The surface this nanobody covered was a helix and a neighbouring strand on the IraD/Gp25-like domain-containing protein from Desulfurobacterium indicum.

Target sequence: MVEGIEDLRQRVRIVLETPKGFDPHRPEFGSNIWQWLDRPFTEAMPNVIAEAYEAIERWITDFKVSQIKVEEANENGRFFFSIRGIWNGEAVEVEV

Starting nanobody: QVQLQESGGGLVQAGGSLRLSCKASGITDDGYAMTWYRQAPGKERELVALIYRPSVTLTVDSVKGRFTISRDNVQNTVYLEMNNLKPEDTAVYYCNAHDTKLRENYWGQGTQVTVSS

Here is the predicted structure of the unmutated complex.
Amino acid sequence: MVEGIEDLRQRVRIVLETPKGFDPHRPEFGSNIWQWLDRPFTEAMPNVIAEAYEAIERWITDFKVSQIKVEEANENGRFFFSIRGIWNGEAVEVEV
Amino acid sequence: QVQLQESGGGLVQAGGSLRLSCKASGITDDGYAMTWYRQAPGKERELVALIYRPSVTLTVDSVKGRFTISRDNVQNTVYLEMNNLKPEDTAVYYCNAHDTKLRENYWGQGTQVTVSS
Repeated sequence: MVEGIEDLRQRVRIVLETPKGFDPHRPEFGSNIWQWLDRPFTEAMPNVIAEAYEAIERWITDFKVSQIKVEEANENGRFFFSIRGIWNGEAVEVEV
Repeated sequence: QVQLQESGGGLVQAGGSLRLSCKASGITDDGYAMTWYRQAPGKERELVALIYRPSVTLTVDSVKGRFTISRDNVQNTVYLEMNNLKPEDTAVYYCNAHDTKLRENYWGQGTQVTVSS
């Protein structure tokens, strides 16, 4: 059986980690958060937040995001997100 | 053209509160990320809080639980409610509008916040 919140977490992770254009059948799927990995955190955050929100809004339409917390990714070359919102009428938080 | 004007700064005792305002003109959609930055003497400018779209916000850990960012779309004004202020919050606070489509930044002139012990 597919687990509800774990399925949401996986869908969010995939949309944020997939560069736009990576899937030639869906060139608009994903996000361009990767463009900000080598920029100072203070400079990157408006763009990272906007990219994350827009990607989820477009592709994960059952999740209404209210808060995004971003951790700097110094060691793994990626950002870590804690995302809060409403999913199926309930407040949830997913980490990706 | 985007223009931003901050107000509400001043001198306050530690433990006190201030409300900063950023009046924006020339913003015609919700594709701008509105951000408060601050810069203390001898330090680099740092992000404090951000609001994007109607309700997506970010607040940095050093001010989490003490500062709240909000927006009034009727008045085109972004607010920073600052509570339980500490001397380390002393800085010039800047409002920024970031056009997420054009990747351009517009800055206000800043407002001084001074927290005395």

Numbering runs sequentially along each chain, not by an antibody scheme. At the start, CDR2 lay across the target's Pro46, Ile49, Ala50 and Tyr53 and reached its acidic Glu54 and Glu57, while CDR3 made contacts that included Asn47 and Trp36. All structures and binding effects here came from computation, not experiment.

## Mutant 1: L50M and L58P

With L50M and L58P, predicted affinity went down. Both CDR2 leucines had rested against the target's Ile49, and Leu50 also met Pro46. The mutant could not be placed reliably. Methionine is more flexible than leucine and proline can distort a strand, so either might have been responsible.

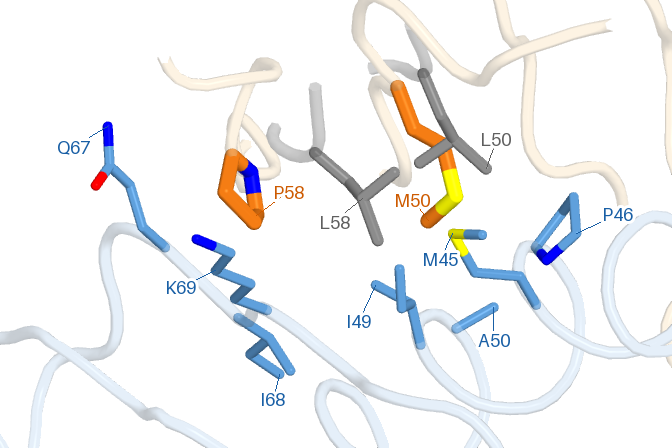
L50M and L58P near the target's Pro46 and Ile49, with old side chains gray, new ones orange and target residues blue. In every panel, a dashed line is a polar contact in that particular model; some don't hold up in repeat predictions, and the text doesn't count them.

## Mutant 2: A33P and L50R

Here's what A33P and L50R did: they sharply lowered predicted affinity. The binder's Ala33, in CDR1, had shared the target's Pro46 with Leu50. No trustworthy complex emerged, but a charge against that nonpolar ring would probably be costly, and the new proline may have strained CDR1.

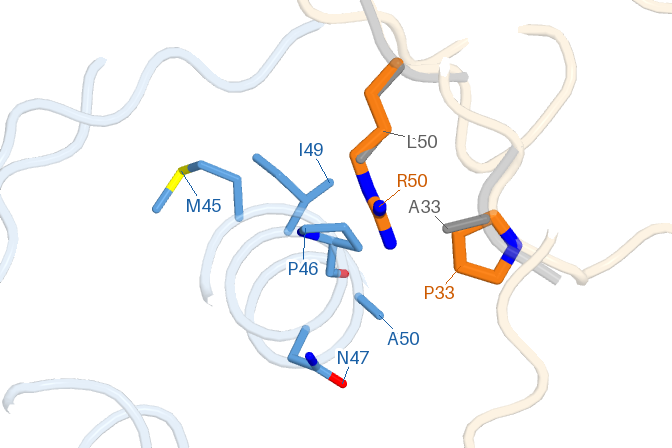
L50R and A33P laid onto the earlier pose, beside the target's Pro46 and Ile49.

## Mutant 3: T35I and L58V

Next came T35I with L58V, and the result was predicted to bind about as tightly as the starting design. In CDR1, Ile35 settled against the target's Pro46, which threonine had only grazed, while the binder's Val58 still reached Ile49. The added contact brought no net gain, and neither change was kept.

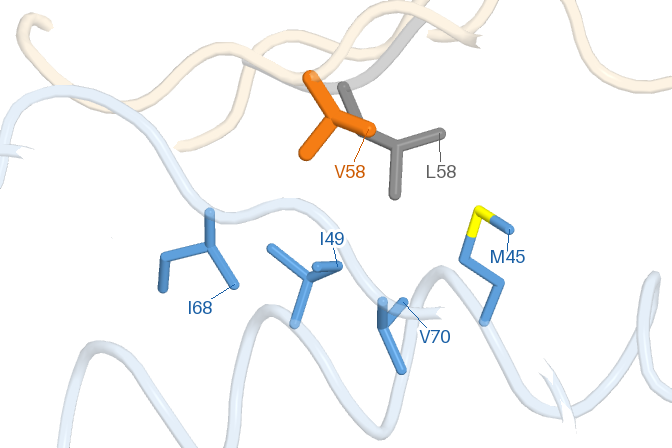
L58V beside the target's Met45, Ile49 and Ile68.

## Mutant 4: Y52D and L58V

For Y52D with L58V, computed affinity was far down. Tyr52 in CDR2 had lain across the target's Ala50, Tyr53 and Glu54, hydrogen bonding to the last. The new arrangement was uncertain, but Val58 had been tolerated before, so I suspect the aspartate, which removed the ring and put a negative charge near that glutamate.

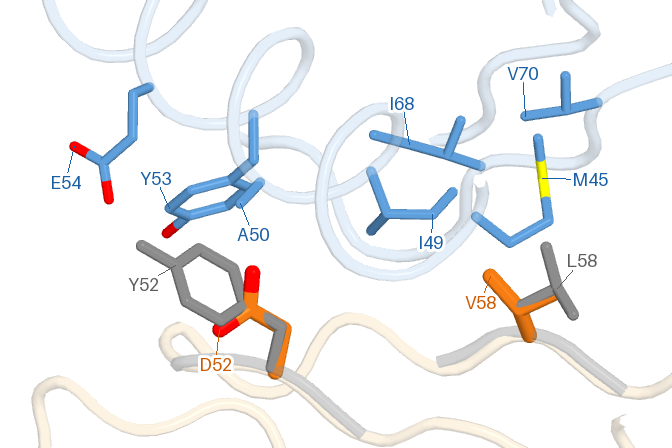
Y52D and L58V laid onto the earlier pose, with the target's Ile49, Tyr53 and Glu54.

## Mutant 5: A33Y and L50W

Together, A33Y and L50W greatly reduced predicted affinity. Two large aromatics replaced the binder's compact contacts with the target's Pro46, and no dependable binding mode was found. Crowding seems the likeliest explanation.

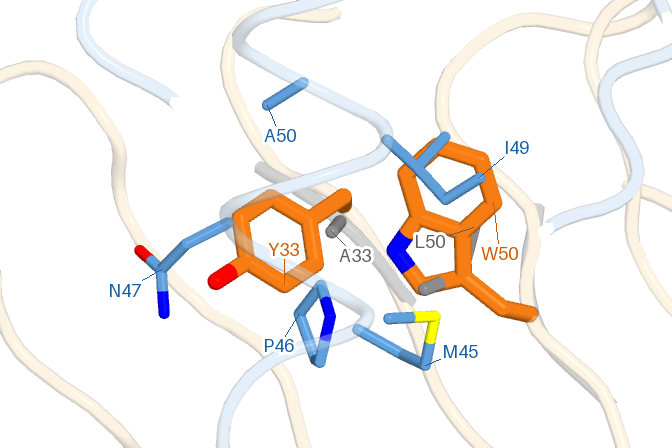
L50W and A33Y laid onto the earlier pose, around the target's Pro46 and Ile49.

## Mutant 6: L50N and S55E

The mutant carrying L50N and S55E was modelled as a much looser binder than the start. Its contacts could not be assigned. Asparagine is probably too polar to replace the binder's Leu50 against the target's Pro46 and Ile49. Ser55 in CDR2 had only brushed the target's Val65 and Ser66, though a charge there may also have hurt.

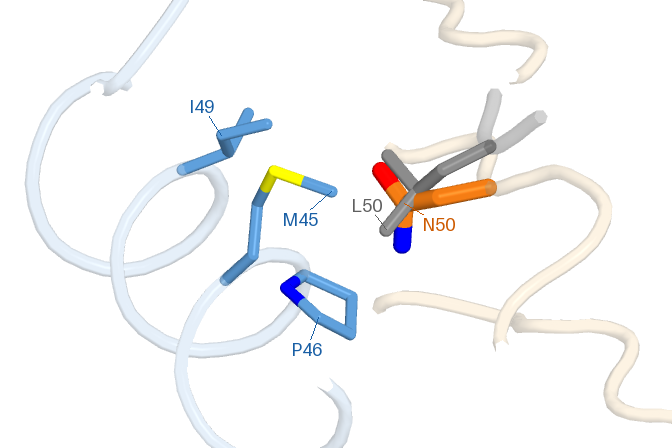
L50N facing the target's Met45, Pro46 and Ile49.

## Mutant 7: Y52G and R103K

With Y52G and R103K, expected affinity fell steeply. Glycine removed the binder's ring from the target helix, along with the hydroxyl that bonded to Glu54. Arg103 in CDR3 had hydrogen bonded to the target's Gln35 and leaned on Trp36. Lysine was the milder substitution, but the complex was too uncertain to show what survived.

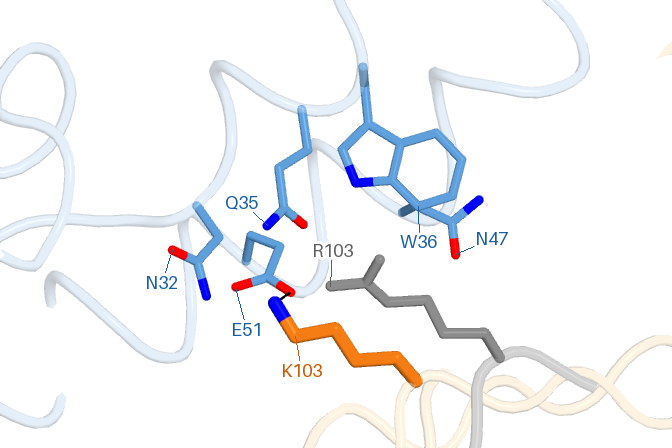
R103K near the target's Gln35 and Trp36.

## Mutant 8: Y52F and H98V

The effect of Y52F and H98V was to lower predicted affinity. The binder's Tyr52 had hydrogen bonded to the target's Glu54, and His98 in CDR3 to its Asn47. Neither new side chain can make such a bond, a plausible explanation, although there was no reliable structure to confirm it.

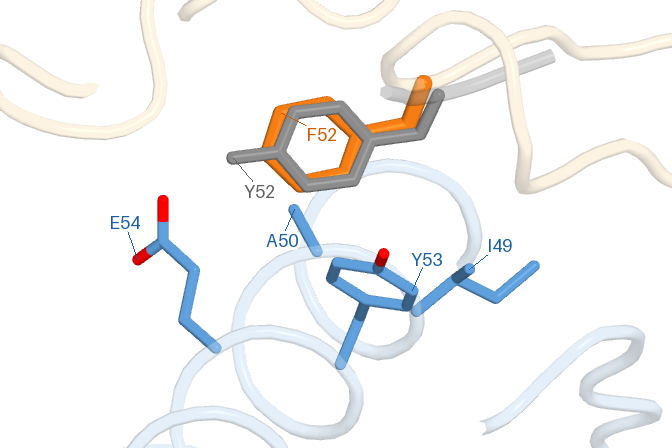
Y52F beside the target's Ala50, Tyr53 and Glu54.

## Mutant 9: L58F and D99H

The pair L58F and D99H gave a binder predicted to be tighter than the start. Where Leu58 had met only the target's Ile49, Phe58 also reached Met45 and Lys69, spanning helix and strand. That broader packing probably helped, since binder position 99 made no lasting target contact before or after.

An indirect effect of His99 remained possible, because CDR3 contacts shifted. Its Thr100 left the target's Ala50 to hydrogen bond with Asn47, and its Arg103 let go of Gln35 and Trp36. Both changes were carried forward in the best design so far.

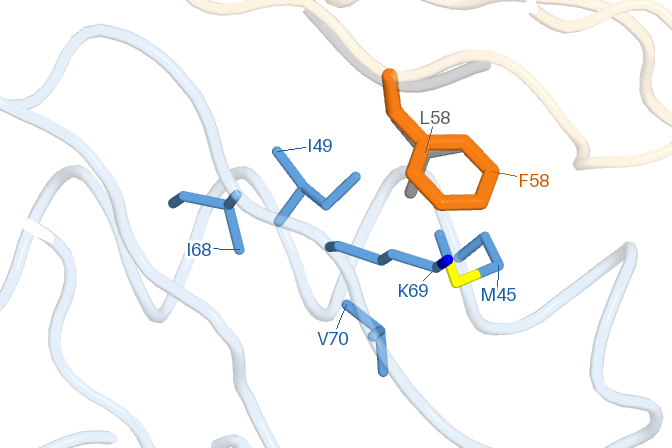
L58F among the target's Met45, Ile49 and Lys69.

## Mutant 10: A33T and H98E

On adding A33T and H98E, predicted affinity dropped. The binder's Thr33 pressed on the target's Pro46, which Ala33 by now only skimmed. Its Glu98 kept the hydrogen bond to Asn47 but lost histidine's packing against Pro46 and Asn47. That loss, or the new charge, may have outweighed the gain.

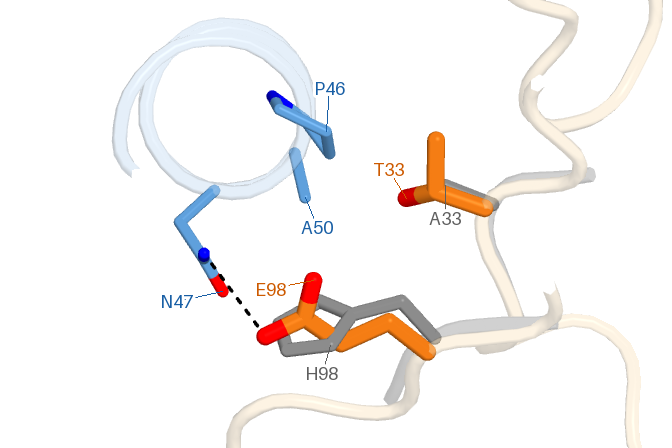
H98E and A33T beside the target's Pro46 and Asn47.

## Mutant 11: L50W and V56H

Here's what L50W and V56H did: they cut modelled affinity severely. Val56 in CDR2 had nestled between the target's Tyr53 and its strand from Val65 to Ile68, with the binder's Leu50 on Pro46 and Ile49. No convincing complex formed, perhaps because the rings were too bulky for these sites.

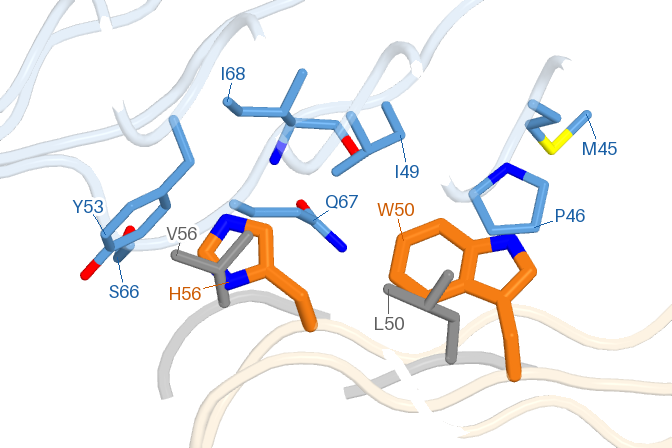
V56H and L50W with the target's Pro46, Ile49, Tyr53 and Ile68.

## Mutant 12: S55N and H98N

When S55N and H98N were evaluated, the mutant was predicted to bind far more tightly than the best design so far. The binder's Asn55, like serine, hardly reached the target's Ser66. Its Asn98 retained the Pro46 contact and the Asn47 hydrogen bond, though it no longer packed against Asn47.

Elsewhere, the binder's Ala33 regained Pro46 and its Val56 added Gln67. A smaller neutral residue at 98 may have allowed closer seating, but these modest differences do not fully explain so large a gain. Both changes were kept.

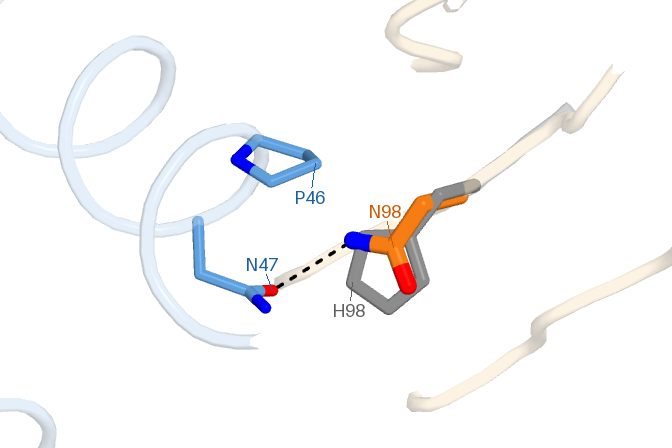
H98N against the target's Pro46 and Asn47.

## Mutant 13: A33I and T35W

With A33I and T35W, computed affinity went far down. The binder's Ala33 had sat against the target's Pro46, with Thr35 just at its edge. Enlarging both probably overfilled that space, though the mutant's placement was unresolved.

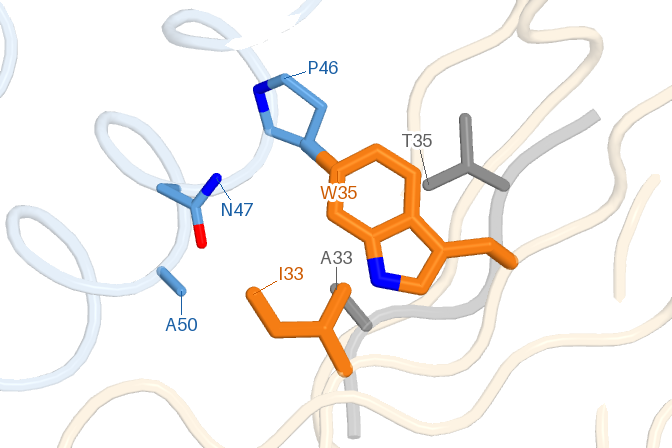
A33I and T35W laid onto the earlier pose, near the target's Pro46, Asn47 and Ala50.

## Mutant 14: V56A and N98Y

Introducing V56A and N98Y greatly lowered predicted affinity. The binder's Ala56 held the target's Tyr53 and Ile68 but lost Val65, Ser66 and Gln67. Its Tyr98 still met Pro46 and bonded to Asn47, yet Ala33 lost its packing and Thr100 its hydrogen bond. New contacts, including the binder's Phe58 with Phe41 and Val70, suggested a shifted fit that did not compensate.

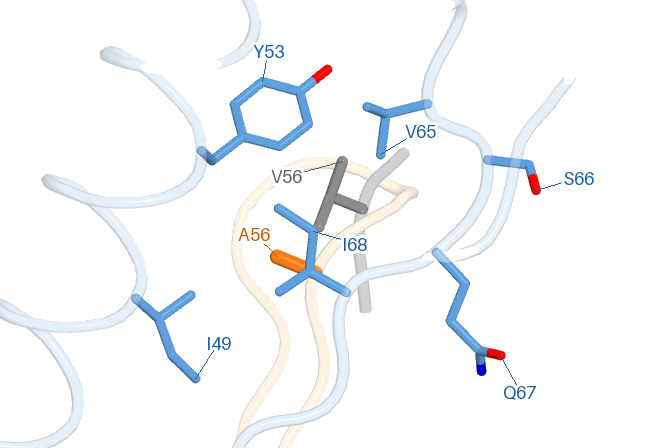
V56A between the target's Tyr53 and residues Val65 to Ile68.

## Mutant 15: V56L and T57V

The binder with V56L and T57V was expected to be looser than the best design so far. Its Leu56 lost the target's Val65 and Ser66. Its Thr57 had made a backbone-to-backbone hydrogen bond with Ile68, whereas Val57 merely grazed Gln67. Valine has the same backbone groups, so the loss suggested that CDR2 had moved.

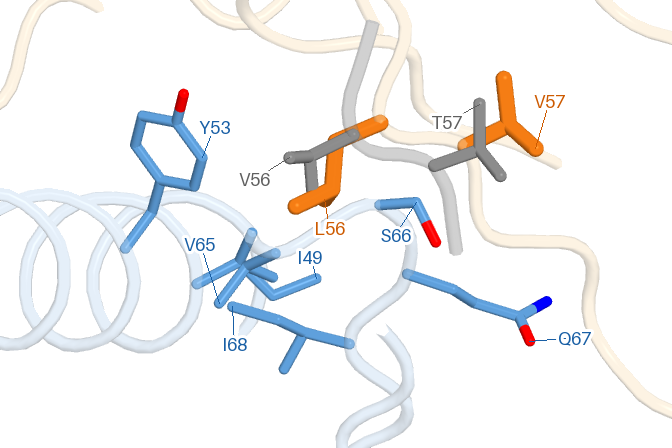
V56L and T57V alongside the target's Tyr53, Gln67 and Ile68.

## Mutant 16: T35Y and L50K

For T35Y with L50K, predicted affinity was sharply down. No reliable structure resulted, but the binder's new tyrosine may have crowded the target's Pro46, while lysine put a charge where leucine had covered Pro46 and Ile49.

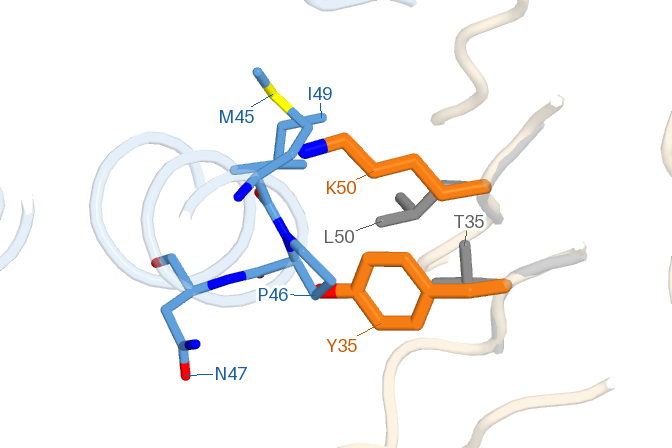
L50K and T35Y laid onto the earlier pose, by the target's Pro46 and Ile49.

## The resulting design

The best design overall was mutant 12, carrying S55N, L58F, H98N and D99H. It was predicted to bind far better than the start, with moderate confidence in the modelled interface.

Final sequence: QVQLQESGGGLVQAGGSLRLSCKASGITDDGYAMTWYRQAPGKERELVALIYRPNVTFTVDSVKGRFTISRDNVQNTVYLEMNNLKPEDTAVYYCNANHTKLRENYWGQGTQVTVSS

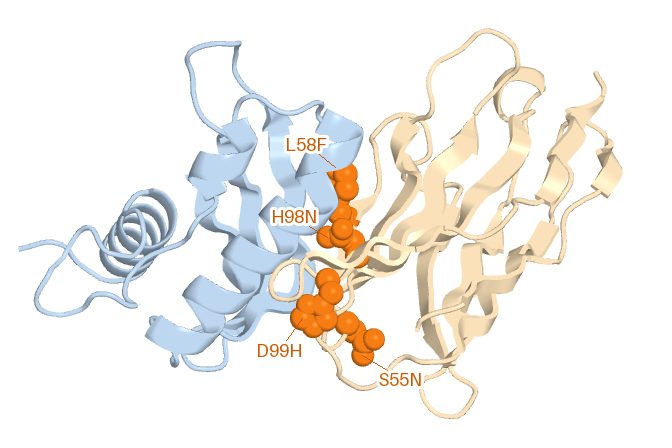
The final complex, with the target pale blue, the binder pale orange and side chains that differ from the start as orange spheres.

Around the target's Pro46 and Ile49, the predictions favored a small Ala33 and a nonpolar Leu50 on the binder, with aromatic Phe58 extending to Met45 and Lys69. They favored neutral hydrogen bonders, Asn98 and Thr100, opposite the target's Asn47, and Tyr52 opposite Glu54. Along the target strand, the preferred fit used the binder's Val56 and the backbone of Thr57. The binder's Arg53 formed salt bridges with Glu54 and Glu57, its Asp61 paired with Lys69, and its Tyr37 bonded to the Thr42 backbone, but none of these three was varied.

Because changes came in pairs, individual preferences remain inferences. On the binder, the predictions argued against bulky residues at 33, aromatics at 35, replacing Leu50 or Tyr52, resizing Val56, and proline at 58.